A glutamine in a loop of the target, a TubC N-terminal docking domain-containing protein from Burkholderiales, lay within reach of all three complementarity-determining regions (CDRs) of a nanobody binder. Each step below compared a variant of that binder with the baseline, the best design up to that point. Every structure and binding effect described here was computed, not measured.

Target: MEKLNLLRALADAGCQLAVQVPVLTGSHTVIATPEQALRLLQDKQEAYGELMGLNRTDYIEWLTSQGSVYCSATTQKGYRCRNTIVSATFLEPSAWKTTCETGGYCAMHAG

Starting binder: QWQLVESGGGLVQAGGSLRLSCTASGRTSSNYSAGWYRQTAGNEREWVAFIASDGFIIYADSVKGRFTISRDNAKNTVYLQMNSLKPEDTAVYYCARFDIDRRRKKVYRYWGQGTPVTVSS

Computed backbone of the complex, before any changes:
């Protein structure tokens, strides 16, 4: 409460809370609300996710996969296929999330 | 032309340490991110540690505080220092490297062959 009131007062006084968010090509500058800035101090990955429109887990997965979505097929040994879905690399967060929810197959398993 | 060569795996007792290395041979991009992933039988490959192109580092909750990812760009090598190893860390560990082409908005993904790690109780 005390920290949030200070951040709000800064924003009301005309300060812009600029945050460097790790993205696929390096970092992206986003202006955070006071509430988002407070979350940054509490859980950095969660705040970065929120600023990119993803929850914490999805942001980490989006970043660590570099915007890729893996094929939904399962190998004969029971492992998930390690190829990406056709054209599902370097996706922006919303497209990546939609593709994750839809699923799909790589060129080897399409059909 | 170039390839990822992994090393440093093997058998270790619980509580022990291992250092995995992943070296890119040949000419590589200076703009890259990299990570370590692991896979146990019957399970999907899971992310363990990641270092972004700008140097931002993240770890899976299960290894935070025990594992350290680092890189040495002069040697084209990414490391995973694994301390306080547990039997649950037993897996095949894979290095991945993601070369970034900002102009084409493309990421070129390369995987190592995998190195087995066995942690005995």
């Amino acid at each position: 409460m005390e920290k949030l009131n200070l951040l709000r007062a800064l924003a009301d006084a005309g300060c812009q809370l600029a945050v460097q968010v790790p993205v696929l090509t390096g970092s992206h500058t986003v202006i955070a609300t006071p509430e988002q800035a407070l979350r940054l101090l509490q859980d950095k990955q969660e705040a970065y996710g929120e600023l990119m429109g993803l929850n914490r887990t999805d942001y980490i997965e989006w970043l660590t996969s570099q915007g890729s979505v893996y094929c939904s097929a399962t190998t004969q040994k029971g492992y998930r296929c390690r190829n990406t879905i056709v054209s599902a690399t370097f996706l922006e967060p919303s497209a990546w999330k939609t593709t994750c929810e839809t699923g799909g197959y790589c060129a080897m398993h399409a059909g | 032309q170039w390839q990822l060569v992994e090393s440093g795996g093997g058998l270790v007792q619980a509580g022990g340490s291992l250092r995995l290395s992943c070296t890119a041979s040949g000419r590589t991009s200076s703009n890259y991110s990299a990570g370590w992933y692991r896979q146990t039988a019957g399970n999907e490959r899971e992310w363990v540690a990641f270092i972004a192109s700008d140097g931002f580092i993240i770890y899976a909750d299960s290894v935070k505080g025990r594992f350290t990812i680092s890189r040495d760009n002069a040697k084209n090598t990414v490391y995973l220092q694994m301390n306080s190893l547990k039997p649950e860390d037993t897996a095949v560990y894979y290095c991945a490297r993601f070369d970034i082409d900002r102009r084409r908005k493309k990421v070129y993904r390369y995987w190592g062959q995998g190195t087995p790690v066995t942690v005995s109780s």

Residues are numbered sequentially along each chain, not by an antibody scheme, which makes that glutamine target Q66. Residues belong to the binder unless marked as the target's.

## Step 1: K106E/V107T

In CDR3, K106 only grazed target F90, while V107 rested against target Q66 and F90. The K106E/V107T variant brought no predicted gain or loss, and the baseline stood. Both new residues kept the old contacts, suggesting that 106 was peripheral enough to accept a charge reversal and that threonine could mimic valine's branched shape.

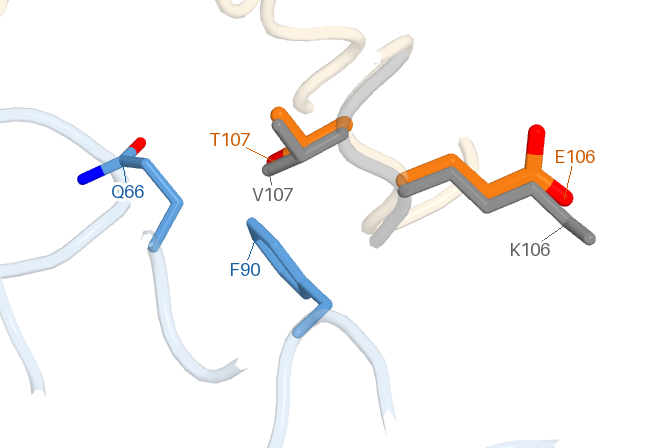
K106E/V107T beside target Q66 and F90, with old side chains gray, new ones orange and target residues blue. Dashes in these pictures mark polar contacts in a single prediction; the text follows the consensus of the predictions, so the two can differ.

## Step 2: K105M

K105 in CDR3 lay against target F90. K105M was likely a wash and was not kept. Methionine held the same contact, so the ring probably needed only a long hydrocarbon stretch. Elsewhere, I100 reached target F90, while Q39 left target Y79 and E44 lost its salt bridge to target R80.

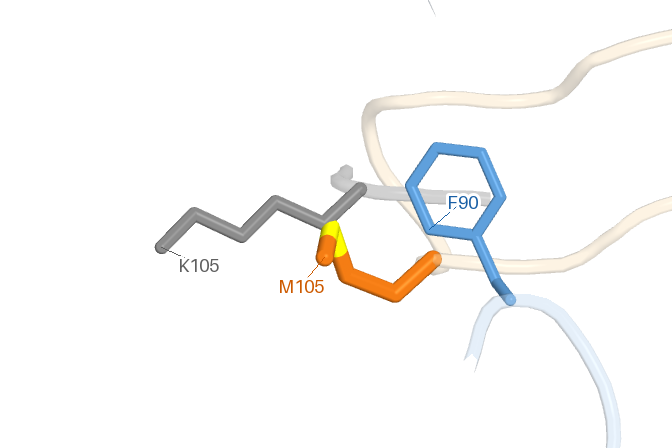
K105M beside target F90.

## Step 3: S33D

S33 in CDR1 formed a hydrogen bond with target Q66. The S33D form was predicted to grip the target far less tightly and was dropped. It could not be placed reliably on the target, leaving no contacts to inspect. A larger, charged group may have been costly to bury where a small hydroxyl had fitted.

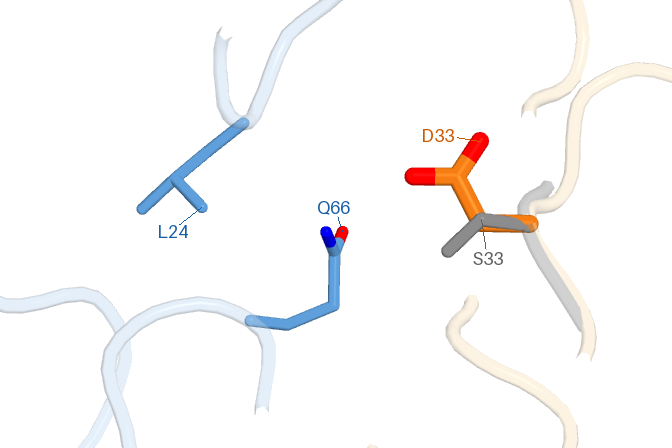
S33D, laid onto the baseline pose, near target L24 and Q66.

## Step 4: R109Q

R109 in CDR3 leaned on target Y70 and hydrogen-bonded to both it and the backbone of target R82. For R109Q, the computed binding verdict was favorable, and it became the baseline.

Glutamine kept both interactions with target Y70 and exchanged the backbone bond for one to target S68. D61 gained a salt bridge to target R56 and I100 met target F90, while Q39 and E44 lost touch with target Y79 and R80. A shorter, neutral amide plausibly suited these two hydroxyls in an arginine-rich neighborhood.

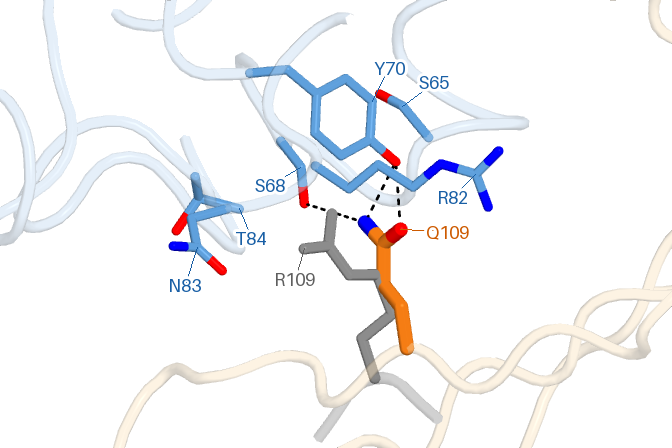
R109Q among target S68, Y70, R82 and T84.

## Step 5: F50N

F50 in CDR2 covered target L63, T64 and Q66. The F50N variant was one to drop, with much worse predicted binding. No dependable arrangement of the complex emerged. A small polar amide presumably could not replace a broad ring over this partly nonpolar helix surface.

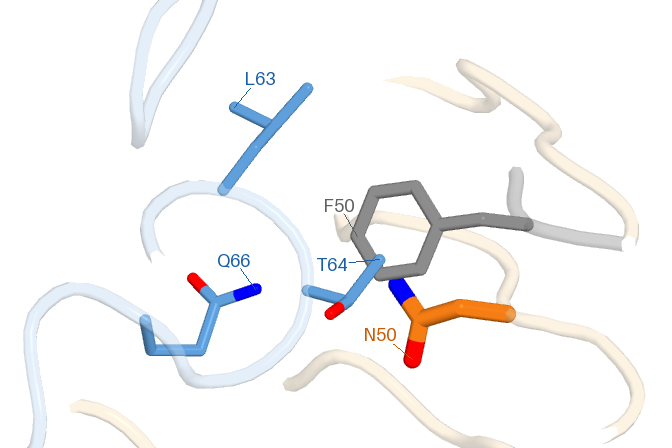
F50N with target L63, T64 and Q66.

## Step 6: F56Y

F56 in CDR2 sat against target P22 and Y48. F56Y was likely an improvement and joined R109Q in the baseline. Tyrosine preserved both contacts, also touched target L63, and hydrogen-bonded to target Q45. The benefit may have come from keeping the ring while offering a hydroxyl to the polar edge of the patch.

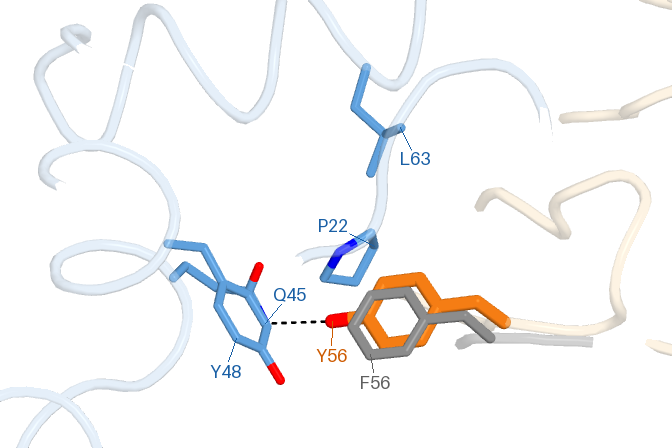
F56Y among target P22, Q45, Y48 and L63.

## Step 7: K105R/V107P

K105 and V107 both touched target F90, and V107 also met target Q66 and made a backbone hydrogen bond to target T89. The K105R/V107P form was expected to hold the target less tightly and was discarded.

Arginine found no stable partner, and proline kept only target F90. Among other shifts, the D61 salt bridge disappeared and the E44 one returned. Proline lacks an amide hydrogen and restricts the backbone, which could explain the lost bond, although this step did not separate the mutations.

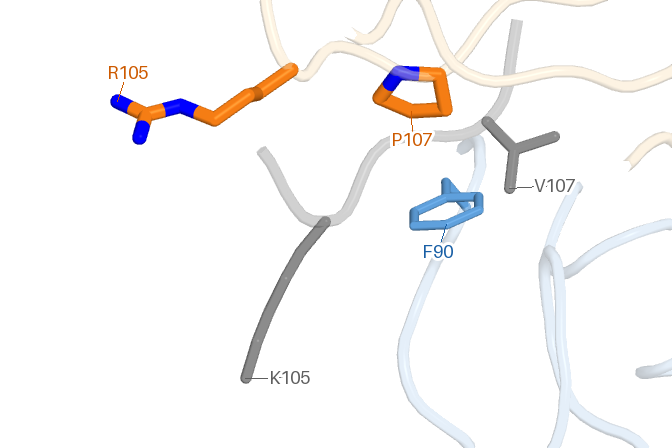
K105R/V107P near target F90, with the old binder laid onto the new pose.

## Step 8: F98S

F98 in CDR3 pressed against target S65 and Q66. The modelled verdict on F98S was unfavorable, so phenylalanine stayed. Serine reached only target Q66, and despite new contacts from E44 and S53, those to target R56, L63 and Y79 were lost. The ring's bulk seemed to help seat the wider interface.

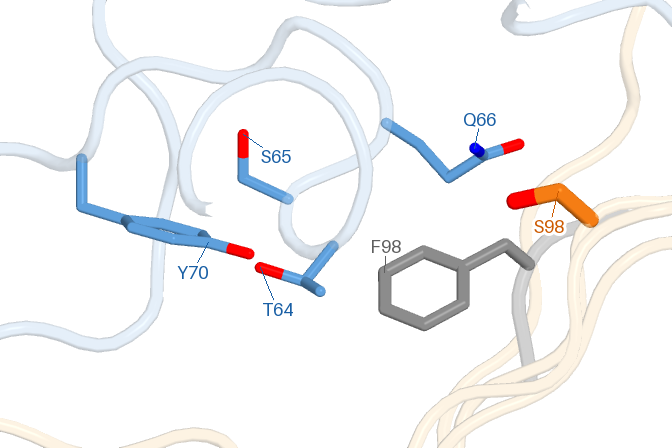
F98S near target T64, S65, Q66 and Y70.

## Step 9: I58N/K106F

I58 in CDR2 rested on target Q45, while K106 merely brushed target T89 and F90. The I58N/K106F variant was predicted to bind far worse and was rejected. It yielded no trustworthy pose. Losing nonpolar packing at 58 was a plausible cause, but the new ring at 106 could also have contributed.

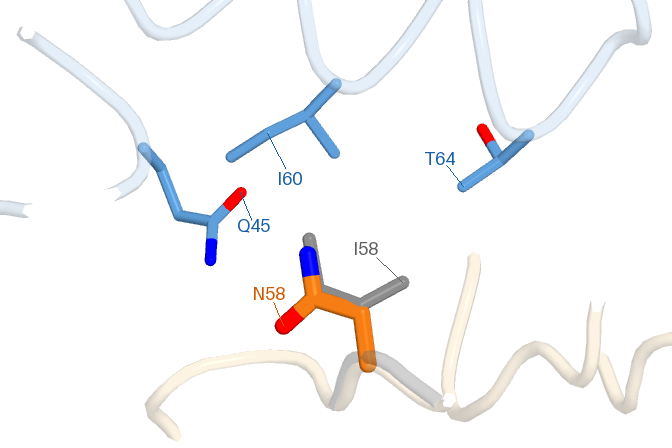
I58N, laid onto the baseline pose, near target Q45, I60 and T64.

## Step 10: Q109Y

Q109 hydrogen-bonded to target S68. Q109Y was likely a setback, and glutamine remained. Tyrosine instead lay against target T84 and bonded to its backbone, while V107 lost its backbone bond to target T89. Like the original arginine, it may have been too long to engage target S68.

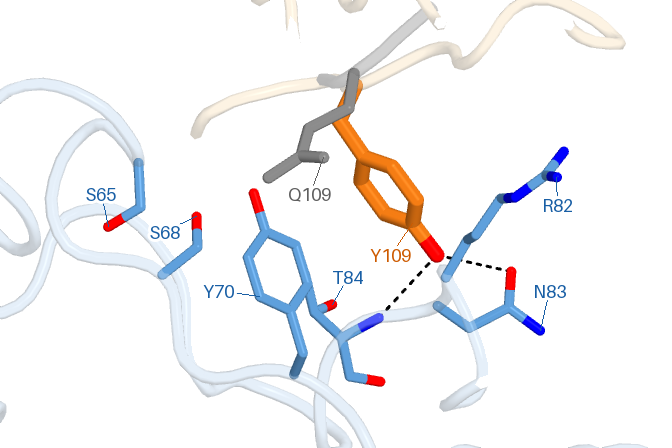
Q109Y among target S68, Y70, R82 and T84.

## Step 11: R102K

R102 in CDR3 lay along target T25. The R102K form was computed to grip about as tightly, leaving the baseline unchanged. Lysine made the same contact, which apparently did not depend on arginine's guanidinium group.

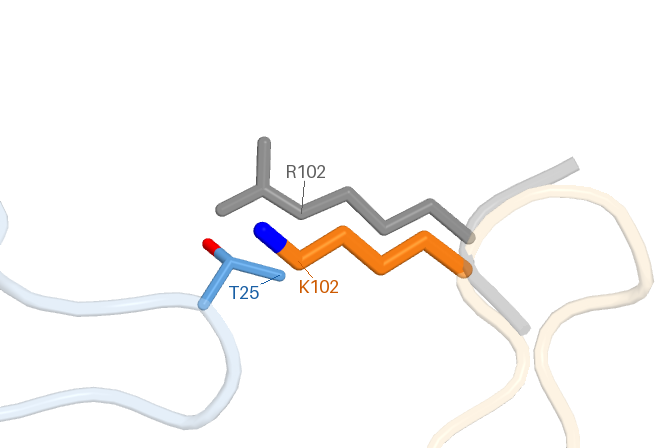
R102K beside target T25.

## Step 12: F98V

The baseline's F98 ring spanned target S65 and Q66. For F98V, the predicted verdict was strongly unfavorable, and it was dropped. The binder shifted on the target, with valine touching target Q66 and F90, and contacts to target T25, R56 and L63 fell away. Since both serine and valine fell short, the position probably needed size and shape as well as hydrophobicity.

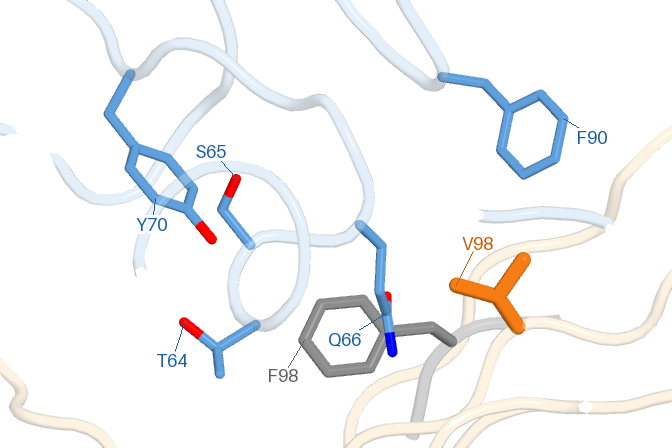
F98V near target S65, Q66 and F90.

## Step 13: Y56K/V107S

Y56 engaged target P22, Q45, Y48 and L63, and V107 engaged target Q66, T89 and F90. The Y56K/V107S variant was set aside, its expected binding far weaker. No credible complex was obtained. Two packing residues had become charged or polar at once, and either could have been responsible.

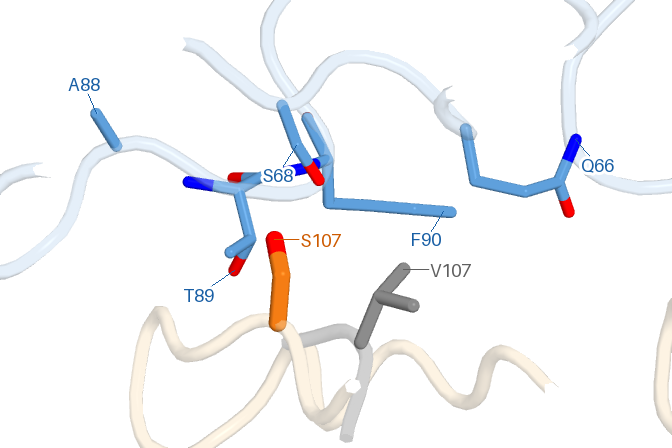
V107S, laid onto the baseline pose, near target Q66, T89 and F90.

## Step 14: D54G/R102K

D54 in CDR2 touched target G26, next to where R102 met target T25. D54G/R102K was likely a wash and was not carried forward. Glycine made no lasting contact, lysine stayed on target T25, and W111 reached target R82. The aspartate contact appeared dispensable.

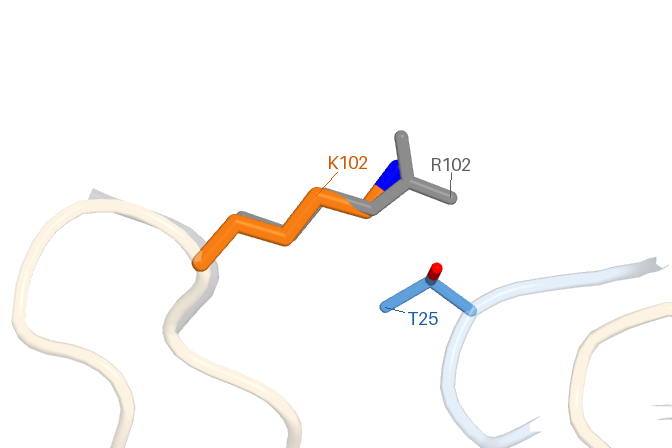
R102K from the paired mutation, beside target T25.

## Step 15: S53A

S53 in CDR2 had no consistent partner on the target. The S53A form was modelled as holding on about equally well, and serine stayed. Alanine found no partner either, so removing the hydroxyl presumably cost little.

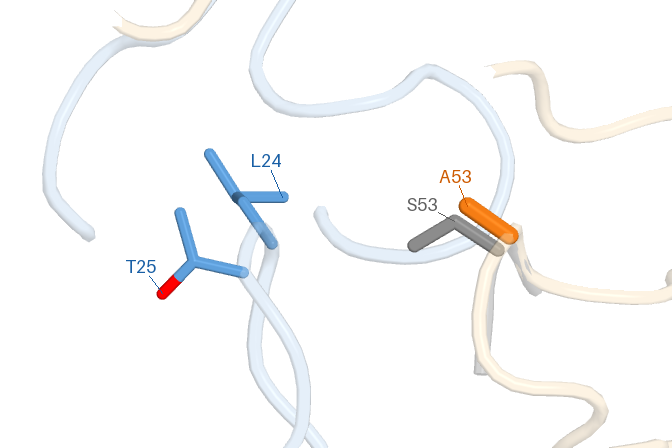
S53A near target L24 and T25.

## Step 16: Y56F/I58L

Y56 lay against target P22, Y48 and L63 and hydrogen-bonded to target Q45, which I58 also touched. The computed verdict on Y56F/I58L was neutral, and the baseline held.

Phenylalanine retained only target P22 and L63, while leucine kept target Q45. Given step 6, the contacts did not explain the tie. Leucine may have compensated, or the hydroxyl's value may have depended on its surroundings.

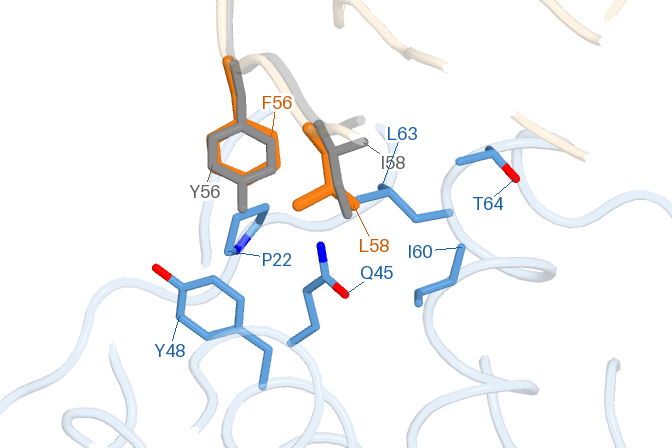
Y56F/I58L among target P22, Q45, Y48 and L63.

## Step 17: K105R

K105, resting on target F90, was now changed to arginine alone. The K105R variant showed neither gain nor loss in predicted binding and was not adopted. Arginine kept the contact and added a salt bridge to target E92, perhaps too exposed to water to pay off. This pointed to proline, alone or in combination, as the trouble in step 7.

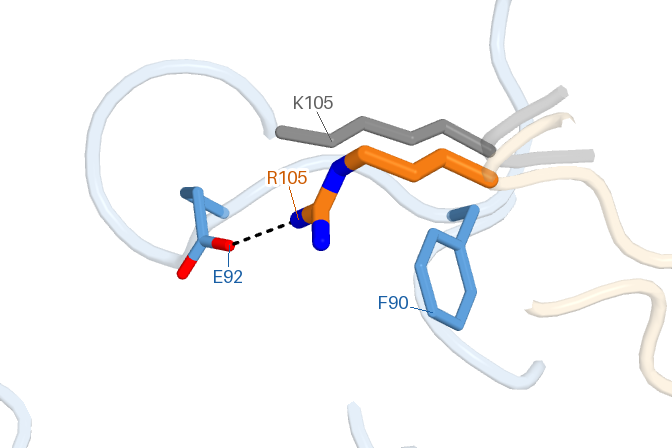
K105R with target F90 and E92.

## Step 18: D54A/R102T

D54 and R102 met the same target loop, at G26 and T25 respectively. D54A/R102T was likely an improvement and became the baseline.

Alanine only skimmed target G26 and threonine stayed on target T25, so no new contact explained the gain. Compact, neutral side chains may have been easier to strip of water beside these uncharged residues. Neither mutation was tested alone, so the credit went to the pair.

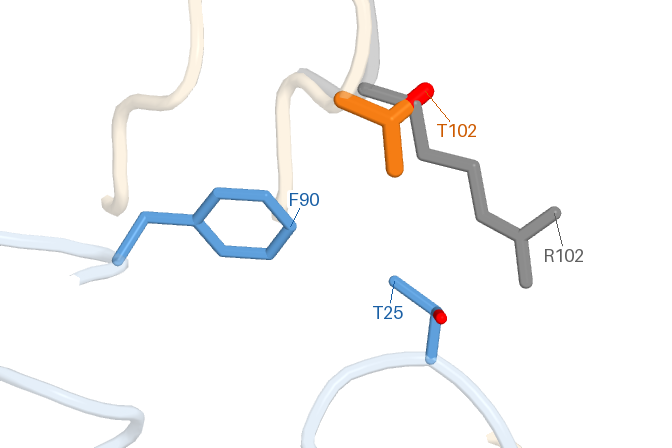
R102T near target T25 and F90.

## What the predictions favored

The best design carried D54A/F56Y/R102T/R109Q and was predicted to bind far better than the start, with a confidently modelled interface.

Final binder: QWQLVESGGGLVQAGGSLRLSCTASGRTSSNYSAGWYRQTAGNEREWVAFIASAGYIIYADSVKGRFTISRDNAKNTVYLQMNSLKPEDTAVYYCARFDIDTRRKKVYQYWGQGTPVTVSS

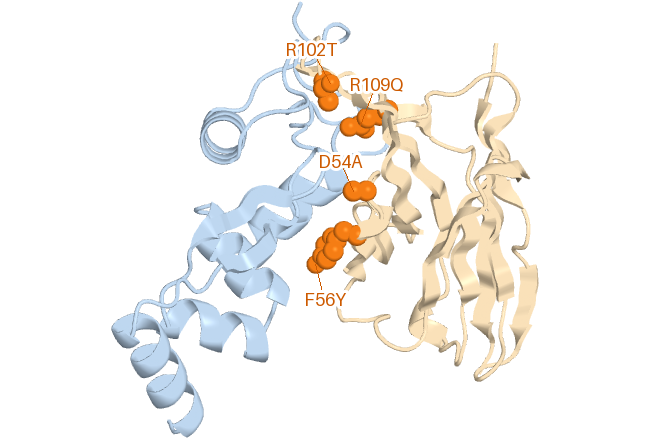
The final complex, with the target pale blue, the binder pale orange and the D54A/F56Y/R102T/R109Q side chains as orange spheres.

The predictions favored surrounding target Q66 with a small hydrogen-bonding residue at 33, aromatic rings at 50 and 98, and a branched residue at 107 whose backbone could bond to target T89. Along the target's helices, they favored an aromatic at 56, preferably tyrosine, and an aliphatic residue at 58. Framework Y37 and W47 also met target T64 but were never varied.

Toward the edges, the models preferred glutamine at 109 for target S68 and Y70, and a compact, neutral pair at 54 and 102. Positions 53, 105 and 106 accepted some changes without benefit. The changes to avoid were an acid at 33, loss of the rings at 50 or 98, and a bulky residue at 109. Paired mutations argued, less certainly, against proline at 107 and against replacing the packing residues at 56, 58 and 107 with charged or small polar ones.